Side-chain edits to a minibinder modelled against an ArsC family reductase

A surface rich in threonine hydroxyls, exposed backbone and basic side chains poses a problem of desolvation: a binder must replace the hydrogen bonds that these groups make with water, with little hydrophobic area to offset the cost. The site considered here, on an ArsC family reductase from Pseudomonadota, was of this kind, and the binder was a helical protein of 94 residues. All structures and outcomes came from prediction, with no affinity measured.

Target sequence: MTVLLYGIPNCDTVKKARTWLDANGVAYTFHDFKKQGVDEAMLRGWLKHVPLATLLNRKGTTWRTLSDADKARAEQEAGAIALMQQSPSLIKRPVLAHDGKVMVGFSADQYAGQF

Starting binder sequence: GKEKINALIKFVKELINKPSKEVKKVLKKVLKEAELAENDDNIYELQELLIKELKKVKKEINEKDKKVIKEIGKILSILDDPEFFEKFEKKVFQ

In the starting model, the binder's third helix lay across the site, with D41 beside target C11, D12 and T13, and with N42 and E45 at target T61. Binder E33 and L36 reached target R64 from the second helix. Each mutant was made from, and compared with, the best design up to that point, called the incumbent.

L49Q, in the binder's third helix, ranked worse than the starting design. The leucine had rested against target T61, whereas the mutant could not be placed reliably on the target. A polar amide was probably a poor substitute for nonpolar cover over the threonine.

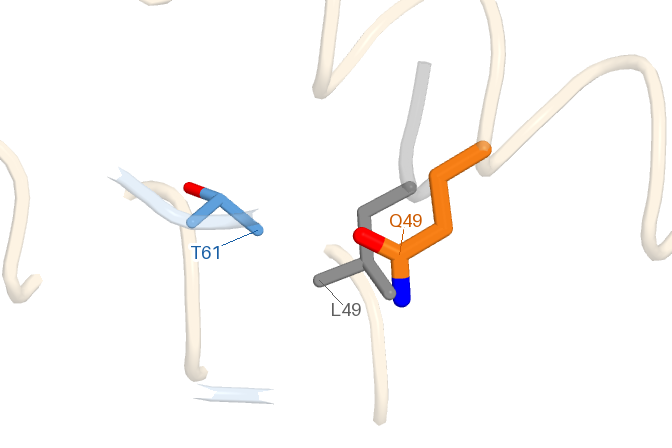
Binder edit L49Q beside target T61, with the old side chain in gray, the new one in orange and target residues in blue. These views use one predicted model apiece and draw its polar contacts as dashes; the discussion ignores those that don't recur across predictions.

E48Y, in the same helix, underperformed in silico. The glutamate had formed a hydrogen bond with target S89, and no dependable complex emerged with tyrosine. Loss of that bond or the bulk of the ring could have been responsible.

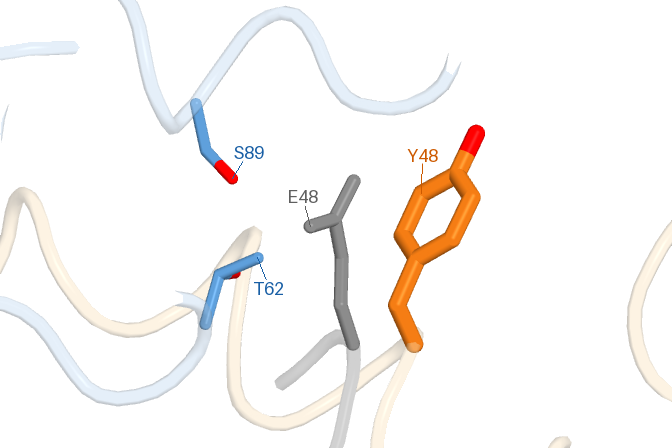
Binder edit E48Y with target T62 and S89.

K4A, in the first helix, left the ranking about level and was not retained. The lysine had formed a salt bridge with target D12 while lying near the like charge of target K15; alanine made no persistent contact. The attraction and repulsion may have roughly cancelled.

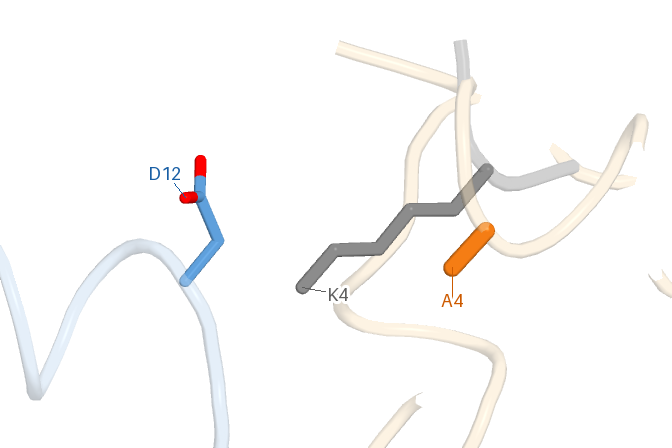
Binder edit K4A with target D12.

E45L was strongly disfavored by the calculation. From the third helix, the glutamate had fitted against target G60 and S89, hydrogen-bonded to the backbone of T61 and T62 and to the T62 hydroxyl, and paired with R93. Leucine can supply none of these polar interactions, which plausibly explained why the mutant had no credible docked arrangement.

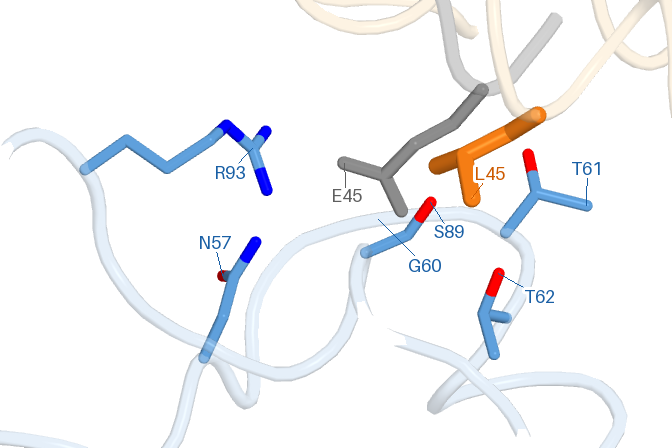
Binder edit E45L among target N57, G60, T61, T62, S89 and R93.

D41Y, a turn earlier in that helix, was expected to give a weaker binder. The aspartate had sat against target C11 and hydrogen-bonded to the backbone of D12 and T13 and to the T13 hydroxyl, while its own backbone bonded to target R93. The mutant's placement was uncertain. A compact carboxylate appeared to suit this cluster of donors despite the nearby negative charge of target D12.

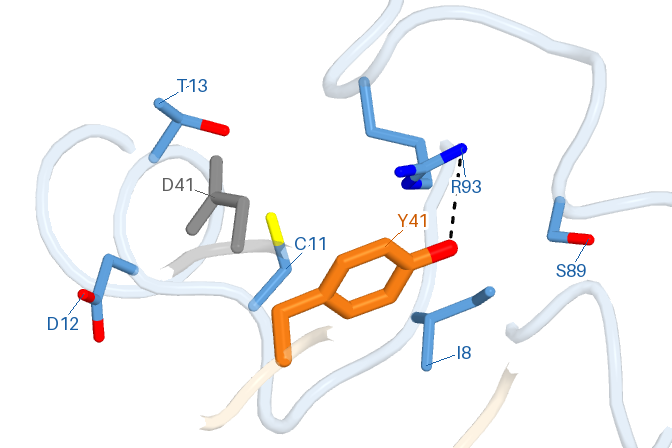
Binder edit D41Y with target C11, D12, T13 and R93 among the residues drawn.

D81P, in a binder loop, made little difference to the ranking, and the incumbent stood. A hydrogen bond to target N10 gave way to a glancing contact, suggesting that the bond contributed little.

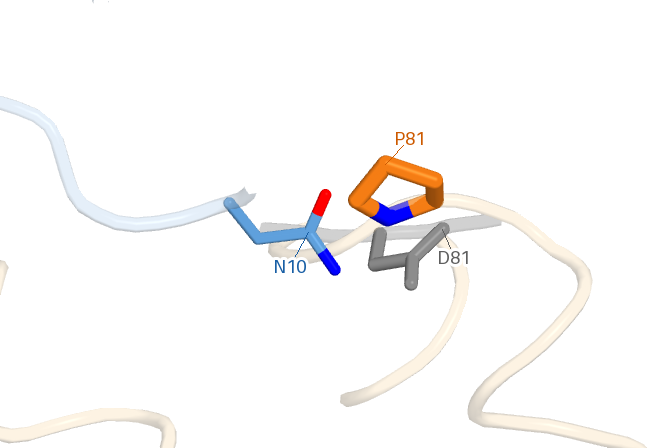
Binder edit D81P with target N10.

With E45Y, the modelled interface deteriorated sharply. The glutamate's bonds to target T61, T62 and R93 had no identifiable replacement, as the prediction settled on no reliable complex. Tyrosine has a hydroxyl but is large and neutral, so this result and the leucine result together pointed to a need for the carboxylate.

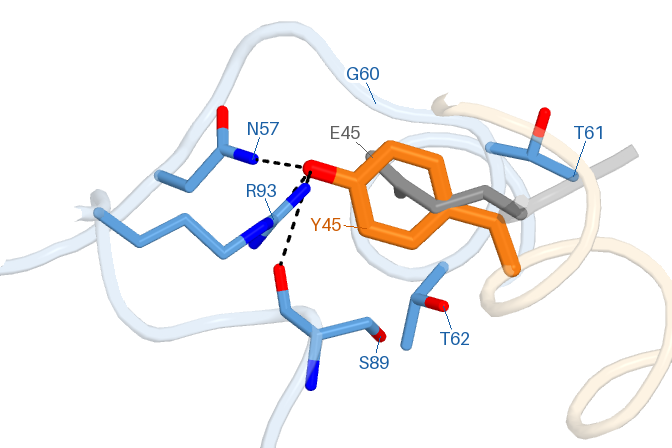
Binder edit E45Y among target N57, G60, T61, T62, S89 and R93.

Y44V, in the third helix, outperformed the starting design in silico by a wide margin and became the incumbent. Tyrosine had lain against target I8 and K34, whereas valine kept only the I8 contact. The smaller branched side chain may have let the helix and its neighboring carboxylates seat more comfortably, although the contacts alone did not establish this.

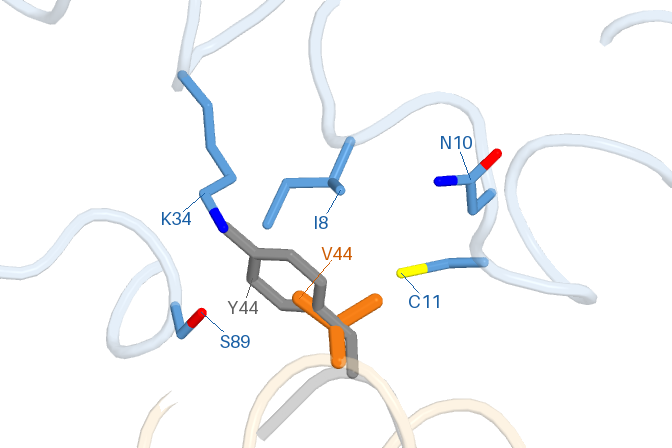
Binder edit Y44V with target I8, N10, C11, K34 and S89.

L46N, also in the third helix, ranked far worse than the new incumbent. The leucine had only grazed target T61, yet the mutant could not be docked convincingly. So slight a contact hardly explained the loss; the leucine more likely supported the binder's own fold, a role ill suited to a polar residue with low helix propensity.

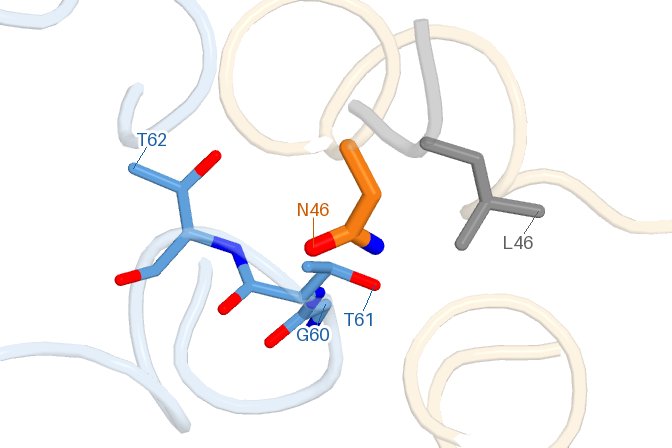
Binder edit L46N, laid onto the earlier design's pose, with target G60, T61 and T62.

The calculation disfavored E33Q, in the second helix. Glutamate had made a hydrogen bond to target T61 and a salt bridge with R64. Glutamine lay against target T61 and T65 and hydrogen-bonded to R64, and binder E45 gained contact with T61. These neutral interactions apparently did not make up for the lost charge pair and T61 bond.

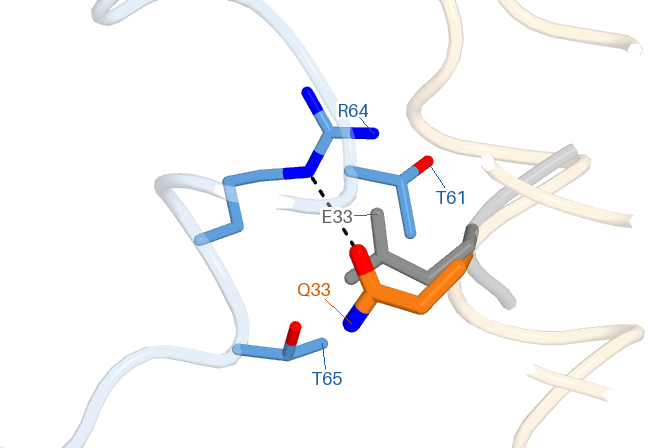
Binder edit E33Q with target T61, R64 and T65.

D80G, in the fourth helix, ranked better and was carried forward alongside Y44V. Both aspartate and glycine only brushed target N10, so the contacts did not explain the gain. Removal of a charge or added freedom near the helix end remained possible reasons.

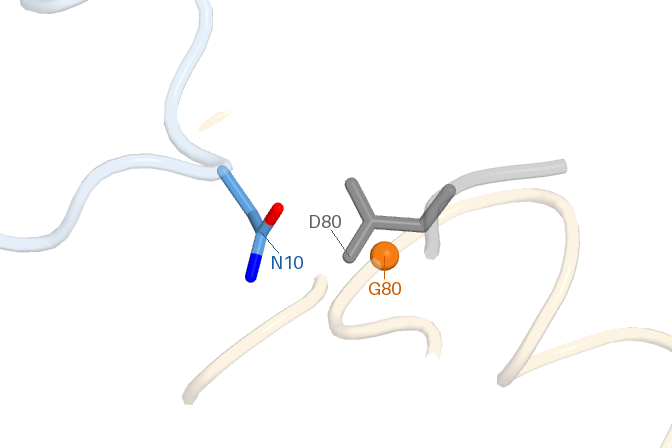
Binder edit D80G with target N10.

E33Q, made this time in the incumbent carrying D80G, was again predicted to weaken binding. The salt bridge with target R64 was once more exchanged for hydrogen bonding, and the bond to target T61 disappeared. Binder E45 gained contact with T61, but binder L49 lost it, and binder E83 lost a salt bridge with target K35. The agreement between backgrounds supported a preference for negative charge at binder position 33.

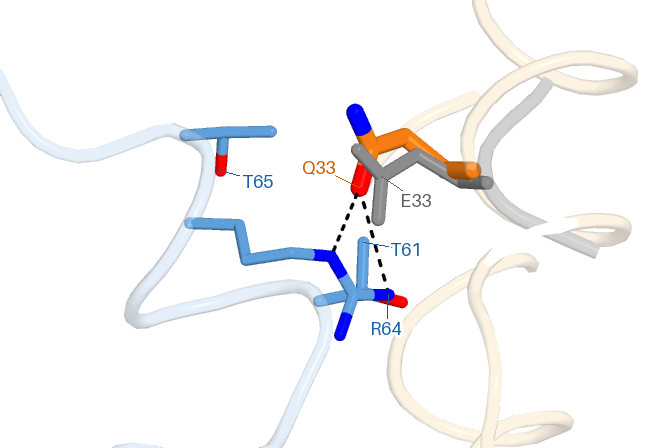
Binder edit E33Q in the D80G background, with target T61, R64 and T65.

F88L, in the fifth helix, was favored by the calculation and joined Y44V and D80G in the incumbent. Neither side chain engaged the target consistently. Any benefit was presumably indirect, perhaps through the way the binder's helices fitted together.

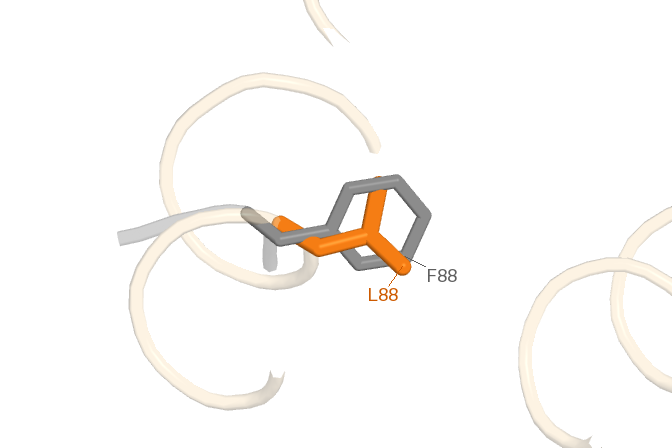
Binder edit F88L, with no target residue near enough to be drawn.

The loop edit D81H underperformed the incumbent in silico. Aspartate had by now only a marginal contact with target N10, while histidine lay against target P9 and K34 and hydrogen-bonded to D32. Binder E33, E45 and L46 gained contacts with target T65, T62 and T61, respectively, and binder K4 lost its salt bridge with target D12. Since K4A had been neutral, that loss was a doubtful explanation; the histidine may instead have drawn the binder into a less favorable position.

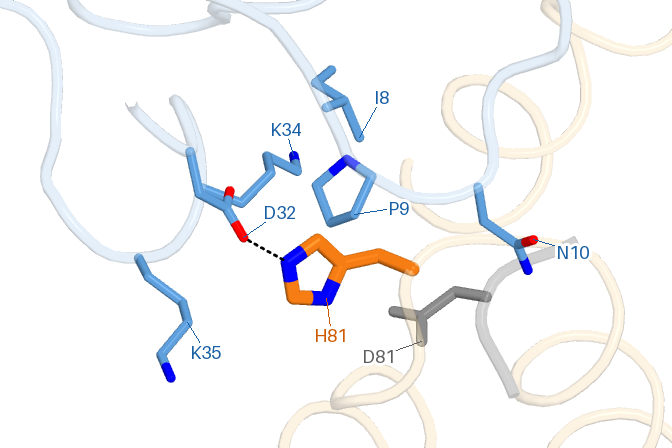
Binder edit D81H with target P9, N10, D32 and K34 among the residues drawn.

E48D, in the third helix, ranked about the same as the incumbent and was not adopted. In this background, glutamate had both a salt bridge with target K34 and a hydrogen bond to S89, and the shorter aspartate kept only the salt bridge. Taken with E48Y, this suggested that charge or modest size mattered more than the S89 bond.

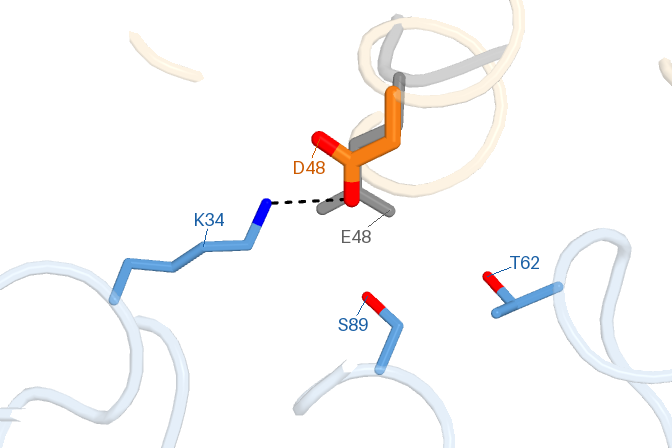
Binder edit E48D with target K34, T62 and S89.

A37S, in the loop after the second helix, left the modelled interface essentially unchanged and was not kept. Both residues made only fringe contact with target R64, and the added hydroxyl apparently found no useful partner.

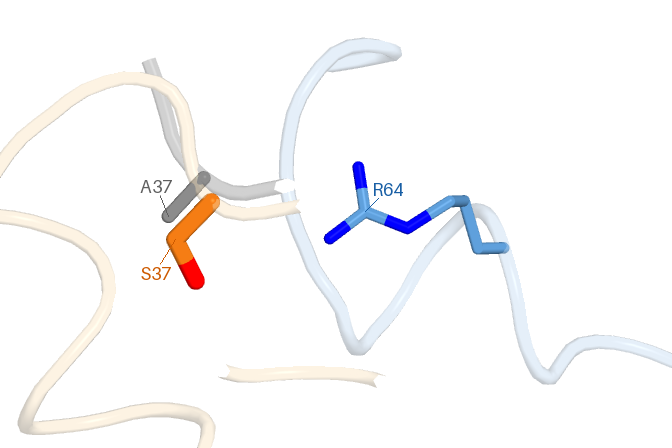
Binder edit A37S with target R64.

The best design overall combined Y44V, D80G and F88L. It ranked far better than the starting design, and its interface was predicted with confidence.

Final binder sequence: GKEKINALIKFVKELINKPSKEVKKVLKKVLKEAELAENDDNIVELQELLIKELKKVKKEINEKDKKVIKEIGKILSILGDPEFFEKLEKKVFQ

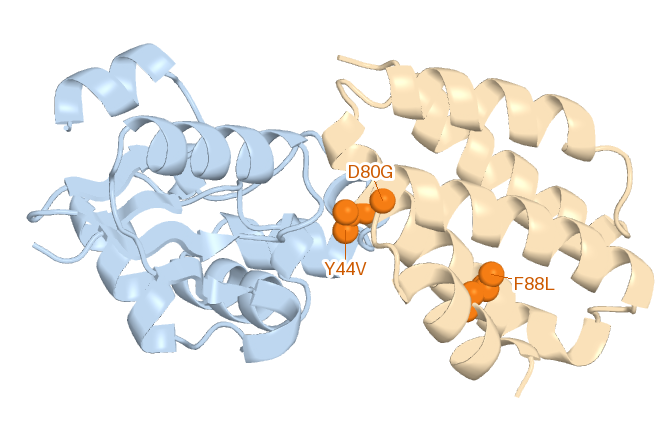
The whole final complex, with the target in pale blue, the binder in pale orange and the side chains that differ from the start as orange spheres.

Against this target, the predictions favored a helix presenting carboxylates to backbone and hydroxyl donors. Binder E45 served target T61, T62 and R93, and binder D41 served target D12 and T13. Flanking acids were also preferred: glutamate at binder position 33, opposite target R64, and either glutamate or aspartate at position 48, opposite target K34. The favored nonpolar residues were a compact valine at binder position 44, against target I8 and C11 in the final model, and leucine at position 49, over target T61. Binder L36, E38, N42 and E83 contacted target R64, K59, T61 and K35, respectively, but their importance was not tested.

The calculations disfavored replacing the acids at binder positions 33, 41, 45 and 48 with the neutral residues tried, keeping the bulky tyrosine at 44, or putting polar amides in place of the leucines at 46 and 49. Away from the center of the interface, they preferred glycine at 80 and leucine at 88, neither of which gained a target contact of its own, and disfavored histidine at 81, which did. Added contact was therefore a poor guide to predicted binding strength.